# Reading an acidic loop: an antibody against a DUF2442 domain

The most distinctive residue of this site is an aspartate in the loop that follows a Trp-Pro-Asn-Gly turn. It belongs to a DUF2442 domain-containing protein from Bacillales, and the binder is an antibody Fv. All structures and outcomes below are computed, not measured.

Target: MRITSVIPTRNFKLLLVFDMQEYRIVDIRKFLKDDSGLLAEVRDDLELFLQVTLDDIAGTVCWPNGVDFEPALLYQECMDVDFP

Starting design (VH, then VL): VH: EVQLVESGPALVKPTQTLTLTCSFSGFSLSSSDVALSWIRQPPGKALEWLALIYSYGGKDYITYSSSLKTRLTISKDTSKSQVVLTMTNMDPVDTATYYCARSPGVSPLSRFGFDLWGRGTLVTVSS VL: QPVLTQPPSASGTPGQRVTISCSGSSSNKEIRVVSWYQQVPGTAPKLLIYGSSNRPSGVPDRFSGSKSATSASLAISGLQSEDEADYYCAAKLRHDSFELVFGGGTKLTVL

Numbering runs sequentially along each chain. Binder residues carry the prefix H: or L:, and residues without a prefix are the target's.

The distinctive aspartate is Asp68. In the starting design it faces the light chain, where L:Arg32 and L:Lys92 form salt bridges with it and L:His95 hydrogen-bonds to it. The heavy chain covers the other side of the site. H:Tyr54, H:Tyr56 and H:Tyr61 lie around Gln51, Pro64 and Asn65, while H:Leu109 and H:Ser110 in CDR-H3 reach Asp55.

## Light CDR3 beside Asp68

With H:Val106→Pro + L:His95→Arg in place, the binder is predicted to bind about the same, so the working design stays as it was. In CDR-H3, H:Val106 only grazes Trp63 and Pro64, and the proline loses even that. In CDR-L3, L:His95 pairs backbone to backbone with Asp68, hydrogen-bonds to it and also touches Phe69 and Glu70. L:Arg95 keeps the backbone pairing and contacts Phe69, but its charge now goes to a salt bridge with Asp35. That new bridge may simply offset the contacts lost at Asp68.

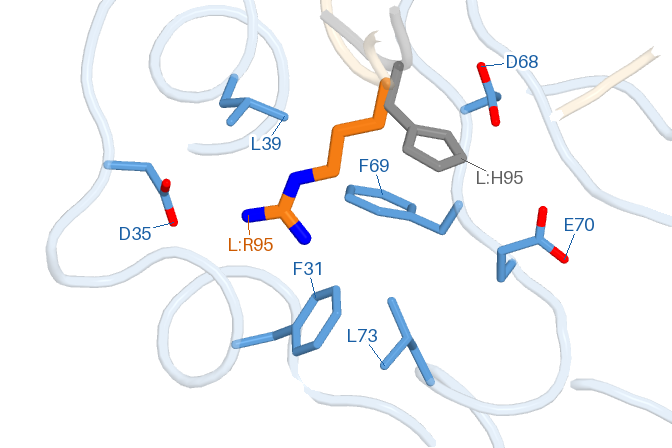
L:His95→Arg beside Asp35, Asp68 and Phe69, with the old side chain gray, the new one orange and the target's residues blue. In every panel, a dashed line is a polar contact in that particular model; a bond that most other predictions lack is treated as absent in the text.

H:Gly57→Asp + L:His95→Arg is predicted to be neutral for binding, and the working design is again unchanged. H:Gly57, in CDR-H2, lightly touches Gln51, whereas H:Asp57 hydrogen-bonds to it. L:Arg95 behaves as in the previous mutant. H:Ser107 also gains a hydrogen bond to Asp55, and H:Leu109 reaches Ala58. The contacts do not explain why these additions bring no predicted gain.

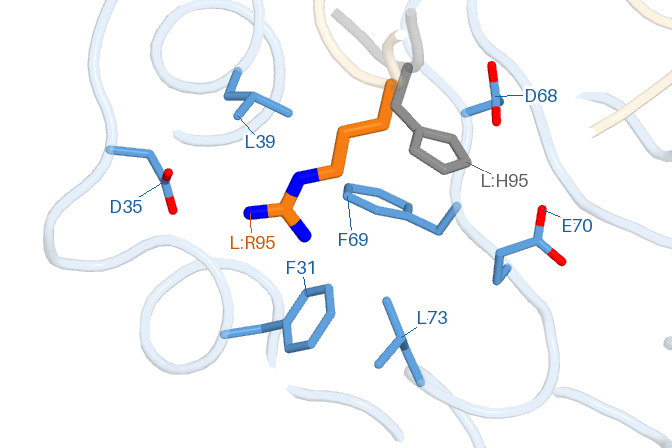
L:His95→Arg in the mutant that also carries H:Gly57→Asp, shown with Asp35, Asp68 and Phe69.

## Heavy CDR2 over Pro64, and CDR3 at Asp55

Once H:Tyr54→Trp + H:Tyr61→Ser + H:Ser110→Thr is in the sequence, affinity is predicted to be much lower, and the working design stands. The model gives no trustworthy placement for this mutant, so only the old contacts can be read. The H:Tyr54 side chain hydrogen-bonds to the backbone of Pro64. H:Tyr61 hydrogen-bonds to Gln51 and covers Pro64 and Asn65. H:Ser110 hydrogen-bonds to Asp55 through both backbone and side chain, and touches Ile57. A serine at 61 is probably too small to cover what the tyrosine did, though the three mutations cannot be separated.

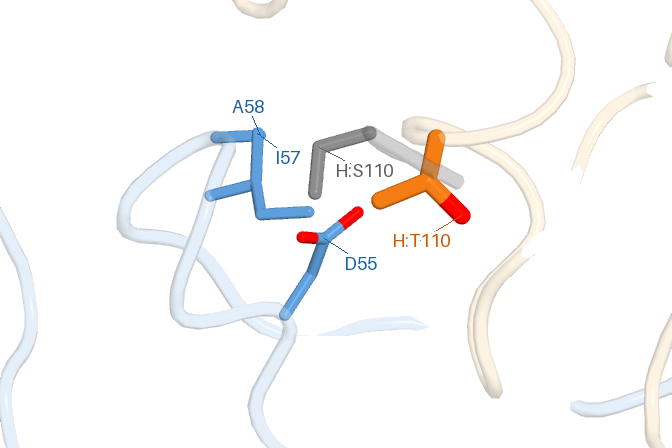
H:Ser110→Thr next to Asp55, Ile57 and Ala58.

With H:Tyr61→Arg + H:Ser107→Asn + L:Asn54→Glu in place, the binder is predicted to bind far worse, and none of the three is kept. Again the modelled placement is unreliable. H:Tyr61 gives up the same contacts as before. H:Ser107 in CDR-H3 sits lightly by Thr53 and Cys62, and L:Asn54 in CDR-L2 lightly by Ile57. Arginine lacks the aromatic ring that tyrosine lays over Pro64, which may be part of the loss.

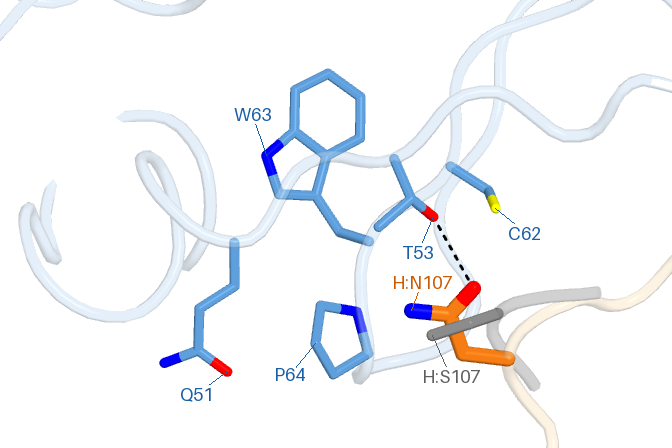
H:Ser107→Asn near Thr53, Cys62 and Trp63.

## Light CDR3 along Asn65, Gly66 and Asp68

L:His95→Arg + L:Phe98→Leu is predicted to be favorable for binding, and it becomes the working design. L:Arg95 keeps its backbone pairing with Asp68 and now rests against that residue, without the Asp35 bridge. L:Phe98 touches Gly66, while L:Leu98 touches both Asn65 and Gly66. H:Ser107 gains a hydrogen bond to Asp55, and L:Lys92 now contacts Gly66. The smaller leucine may fit this turn better, but neither mutation has been tested alone.

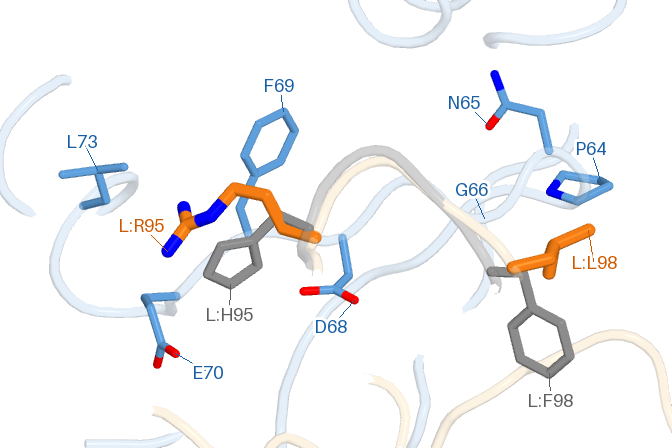
L:His95→Arg and L:Phe98→Leu beside Asn65, Gly66 and Asp68.

Once H:Ser110→Ala + L:Asp96→Lys + L:Ser97→Ala is in the sequence, affinity is predicted to be much lower, and the working design is retained. No reliable new contacts can be read. Before the change, H:Ser110 holds Asp55, L:Asp96 touches Leu39, and L:Ser97 brushes Leu38 and Gly66. Alanine has no hydroxyl to hydrogen-bond with Asp55, a likely contributor.

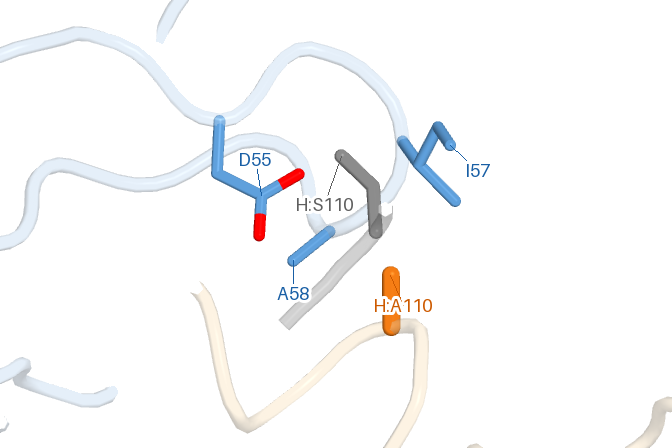
H:Ser110→Ala facing Asp55, Ile57 and Ala58.

With H:Lys59→Asn + H:Ser110→Thr + L:Leu98→Tyr in place, the binder is predicted to bind far worse, and the working design does not move. H:Lys59 in CDR-H2 only skims Asp45, so its contact is minor, while H:Ser110 and L:Leu98 both have real ones, to Asp55 and Ile57 and to Asn65 and Gly66. The new placement is uncertain. Threonine keeps the hydroxyl, so extra bulk at 110, at 98 or at both is the more plausible problem.

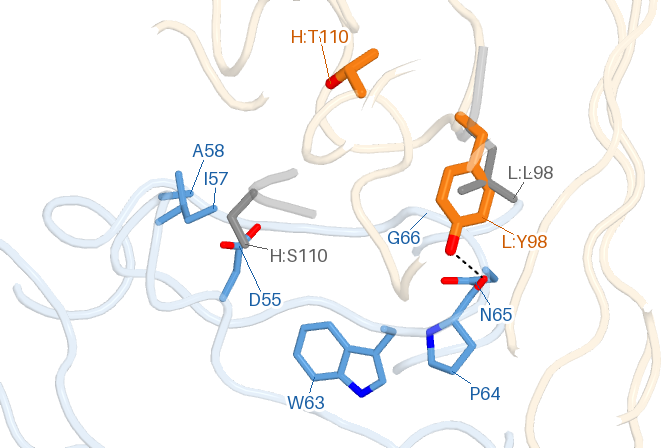
H:Ser110→Thr and L:Leu98→Tyr, with Asp55, Ile57, Asn65 and Gly66.

H:Tyr56→Phe + H:Ser107→Glu + L:Arg95→Lys is predicted to be strongly unfavorable for binding, and is dropped. H:Tyr56 rests on Gln51 and Pro64, H:Ser107 hydrogen-bonds to Asp55, and L:Arg95 pairs with Asp68 through its backbone. The mutant's own contacts cannot be trusted. Glutamate at 107 would put a negative charge near Asp55, where repulsion is expected.

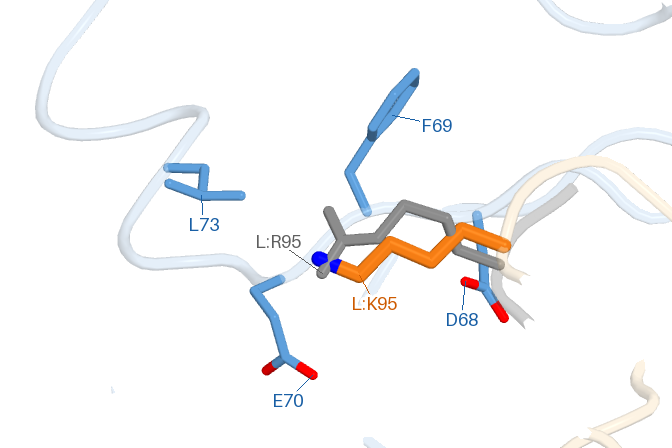
L:Arg95→Lys by Asp68, Phe69 and Glu70.

## Heavy-chain loops around Pro64

Once H:Tyr56→Phe + H:Pro104→Leu + H:Val106→Pro is in the sequence, affinity is predicted to be higher, and all three mutations enter the working design. H:Phe56 keeps the tyrosine's contacts with Gln51 and Pro64. Positions 104 and 106, in CDR-H3, have no lasting contact with the target before or after. H:Pro108 newly meets Pro64. That is little to account for the gain, whose source stays open.

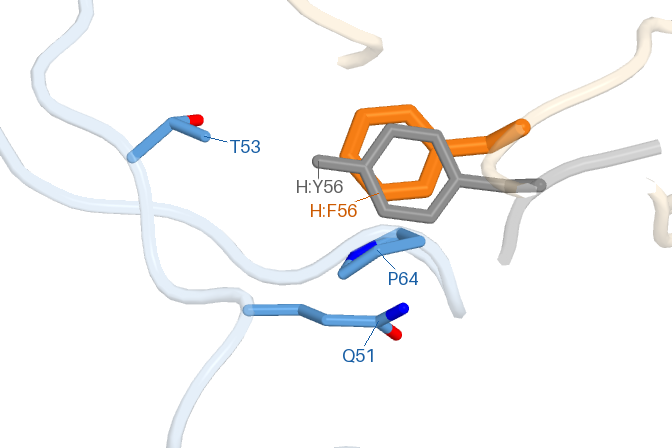
H:Tyr56→Phe over Gln51 and Pro64.

## The charged rim: Asp68, Glu70 and Asp55

With H:Ser110→Asn + L:Arg32→Glu + L:Ser97→Asp in place, the binder is predicted to bind far worse, and the working design holds. L:Arg32 in CDR-L1 forms salt bridges with Asp68 and Glu70, H:Ser110 holds Asp55, and L:Ser97 grazes Gly66. The new placement is not dependable. Glutamate at 32 turns attraction to two acids into expected repulsion.

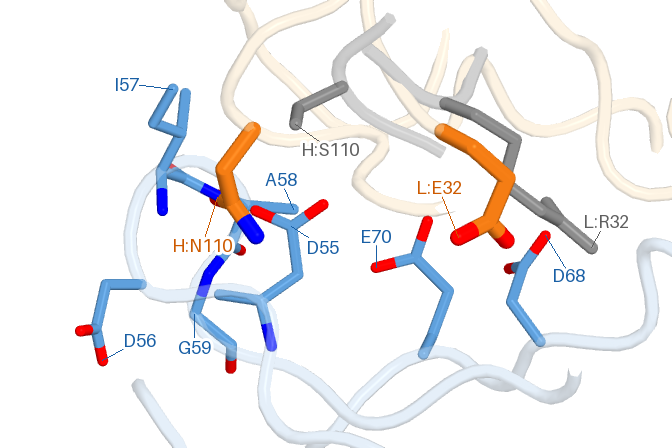
H:Ser110→Asn and L:Arg32→Glu laid onto the earlier design's pose, near Asp55, Asp68 and Glu70.

H:Phe56→Tyr + H:Ser107→Asn + L:Glu30→Asp is predicted to be strongly unfavorable for binding, so the working design stays. This time the contacts are readable. H:Tyr56 still covers Gln51 and Pro64. H:Ser107 gives up its hydrogen bond to Asp55, and H:Asn107 touches Cys62 instead. L:Glu30 in CDR-L1 sits uneasily near Glu70, and L:Asp30 has no lasting contact. H:Pro108 leaves Pro64, H:Leu109 leaves Cys62, and L:Arg95 loses its backbone pairing with Asp68. The bulkier asparagine may disturb the Asp55 contact.

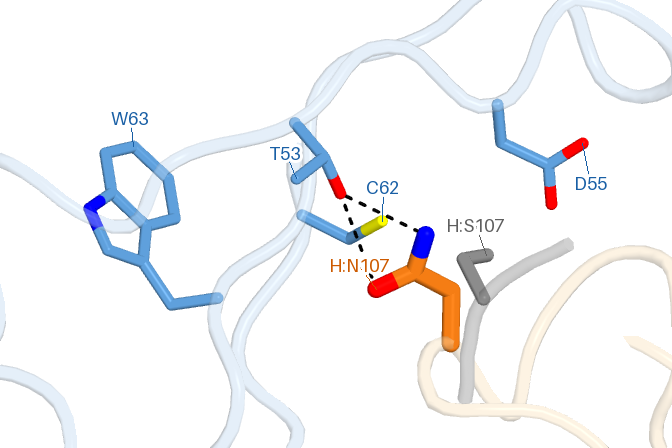
H:Ser107→Asn among Thr53, Asp55 and Cys62.

Once H:Tyr61→Ile + H:Ser110→His + L:Arg32→Asn is in the sequence, affinity is predicted to be much lower, and nothing is carried over. H:Tyr61 covers Pro64 and Asn65, H:Ser110 holds Asp55, and L:Arg32 bridges Asp68 and Glu70. The replacements cannot be placed with confidence. Asparagine is neutral and cannot form those salt bridges, a probable part of the loss.

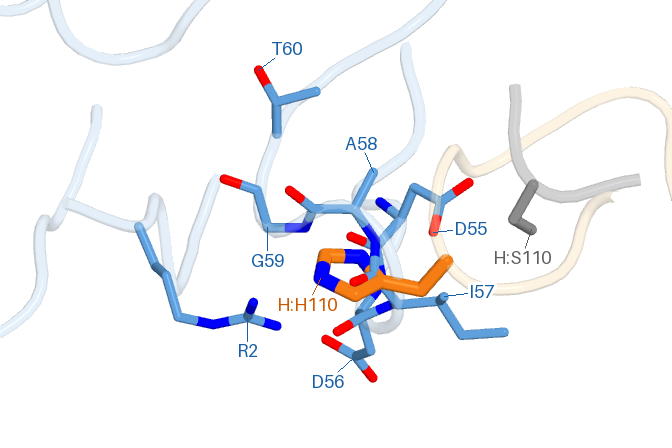
H:Ser110→His laid onto the earlier design's pose, near Asp55, Ile57 and Ala58.

With H:Leu109→Met + L:Arg32→Tyr in place, the binder is predicted to bind far worse, and the working design remains. H:Leu109 touches Ala58, Cys62 and Asp68, and H:Met109 misses Ala58. L:Tyr32 merely brushes Glu70 where the arginine bridged it and Asp68. H:Ser110 also loses Ile57, and L:Leu98 loses Asn65. Loss of the positive charge at 32 is the likeliest single reason.

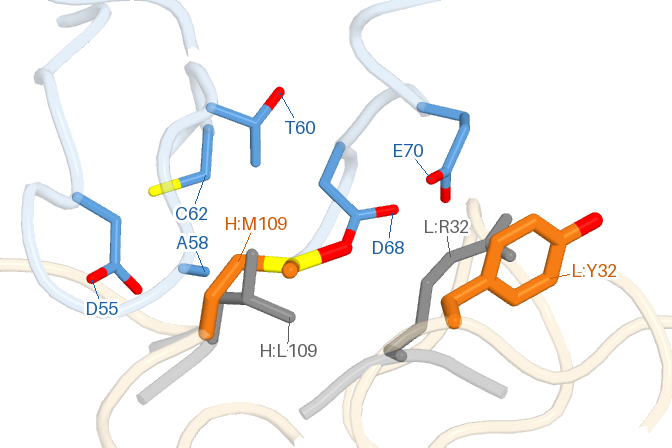
H:Leu109→Met and L:Arg32→Tyr beside Ala58, Cys62, Asp68 and Glu70.

## Heavy CDR2 at Gln51, and the Leu39 edge

H:Phe56→Tyr + H:Gly57→Asp + H:Phe112→Ala is predicted to be favorable for binding, and becomes the working design. H:Tyr56 keeps the contacts with Gln51 and Pro64. H:Asp57 hydrogen-bonds to Gln51, although Glu47 lies close with the same charge. Position 112, in CDR-H3, has no lasting contact either way. H:Pro106 now meets Asp55, and H:Ser107 adds a backbone hydrogen bond to Asp55 and touches Cys62, while H:Pro108 leaves Pro64 and H:Leu109 leaves Cys62. The polar link to Gln51 may help, though it brought no gain in the earlier mutant.

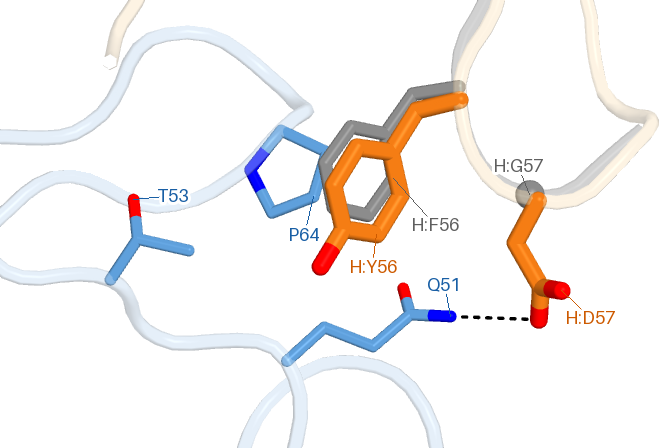
H:Phe56→Tyr and H:Gly57→Asp around Gln51 and Pro64.

Once H:Ser110→Ile + L:Asn54→Tyr + L:Asp96→Tyr is in the sequence, affinity is predicted to be much lower, and the working design is untouched. H:Ser110 holds Asp55, L:Asn54 grazes Ile57, and L:Asp96 touches Leu39. The new placement is unreliable. Isoleucine cannot offer a side-chain hydrogen bond to Asp55, which may contribute.

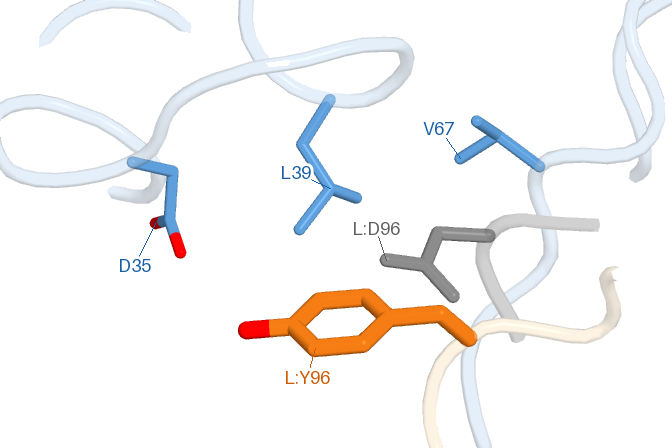
L:Asp96→Tyr laid onto the earlier design's pose, near Asp35, Leu39 and Val67.

## The finished complex

The best design overall is the mutant that brought in H:Asp57. It differs from the start by H:Gly57→Asp, H:Pro104→Leu, H:Val106→Pro, H:Phe112→Ala, L:His95→Arg and L:Phe98→Leu, and is predicted to bind far better, with a confidently modelled interface.

Final design (VH, then VL): VH: EVQLVESGPALVKPTQTLTLTCSFSGFSLSSSDVALSWIRQPPGKALEWLALIYSYDGKDYITYSSSLKTRLTISKDTSKSQVVLTMTNMDPVDTATYYCARSLGPSPLSRAGFDLWGRGTLVTVSS VL: QPVLTQPPSASGTPGQRVTISCSGSSSNKEIRVVSWYQQVPGTAPKLLIYGSSNRPSGVPDRFSGSKSATSASLAISGLQSEDEADYYCAAKLRRDSLELVFGGGTKLTVL

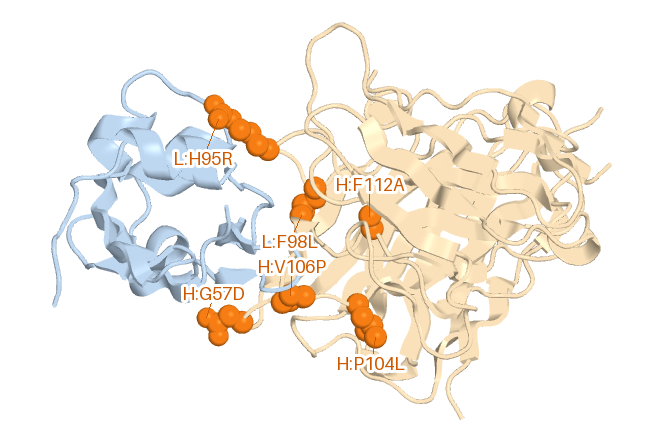
The whole final complex, with the target pale blue, the binder pale orange and the side chains that differ from the start as orange spheres.

## What this target wants from a binder

The predictions favor positive charge facing Asp68 and Glu70. L:Arg32 is the clearest case, since glutamate, asparagine and tyrosine there all appear in much weaker mutants, though always with other mutations. L:Lys92 adds to this charge, and L:Arg95 appears in both gains and ties.

At Asp55 they favor small, hydroxyl-bearing serines. Every replacement tried at H:Ser110 (threonine, alanine, asparagine, histidine, isoleucine) and at H:Ser107 (asparagine, glutamate) falls in a much weaker mutant, again never alone.

Around Pro64 and Asn65 they favor an aromatic side chain at H:61, where serine, arginine and isoleucine all accompany large losses. H:56 accepts tyrosine or phenylalanine, as each appears in an improved design. Leucine at L:98 suits the turn at Asn65 and Gly66, while H:Asp57 offers a hydrogen bond to Gln51 of uncertain value.

What to avoid is negative charge facing Asp55, Asp68 or Glu70, and bulk beside Asp55. Changes at H:104 and H:112 sit away from the lasting contacts, so their share in the gains remains unknown.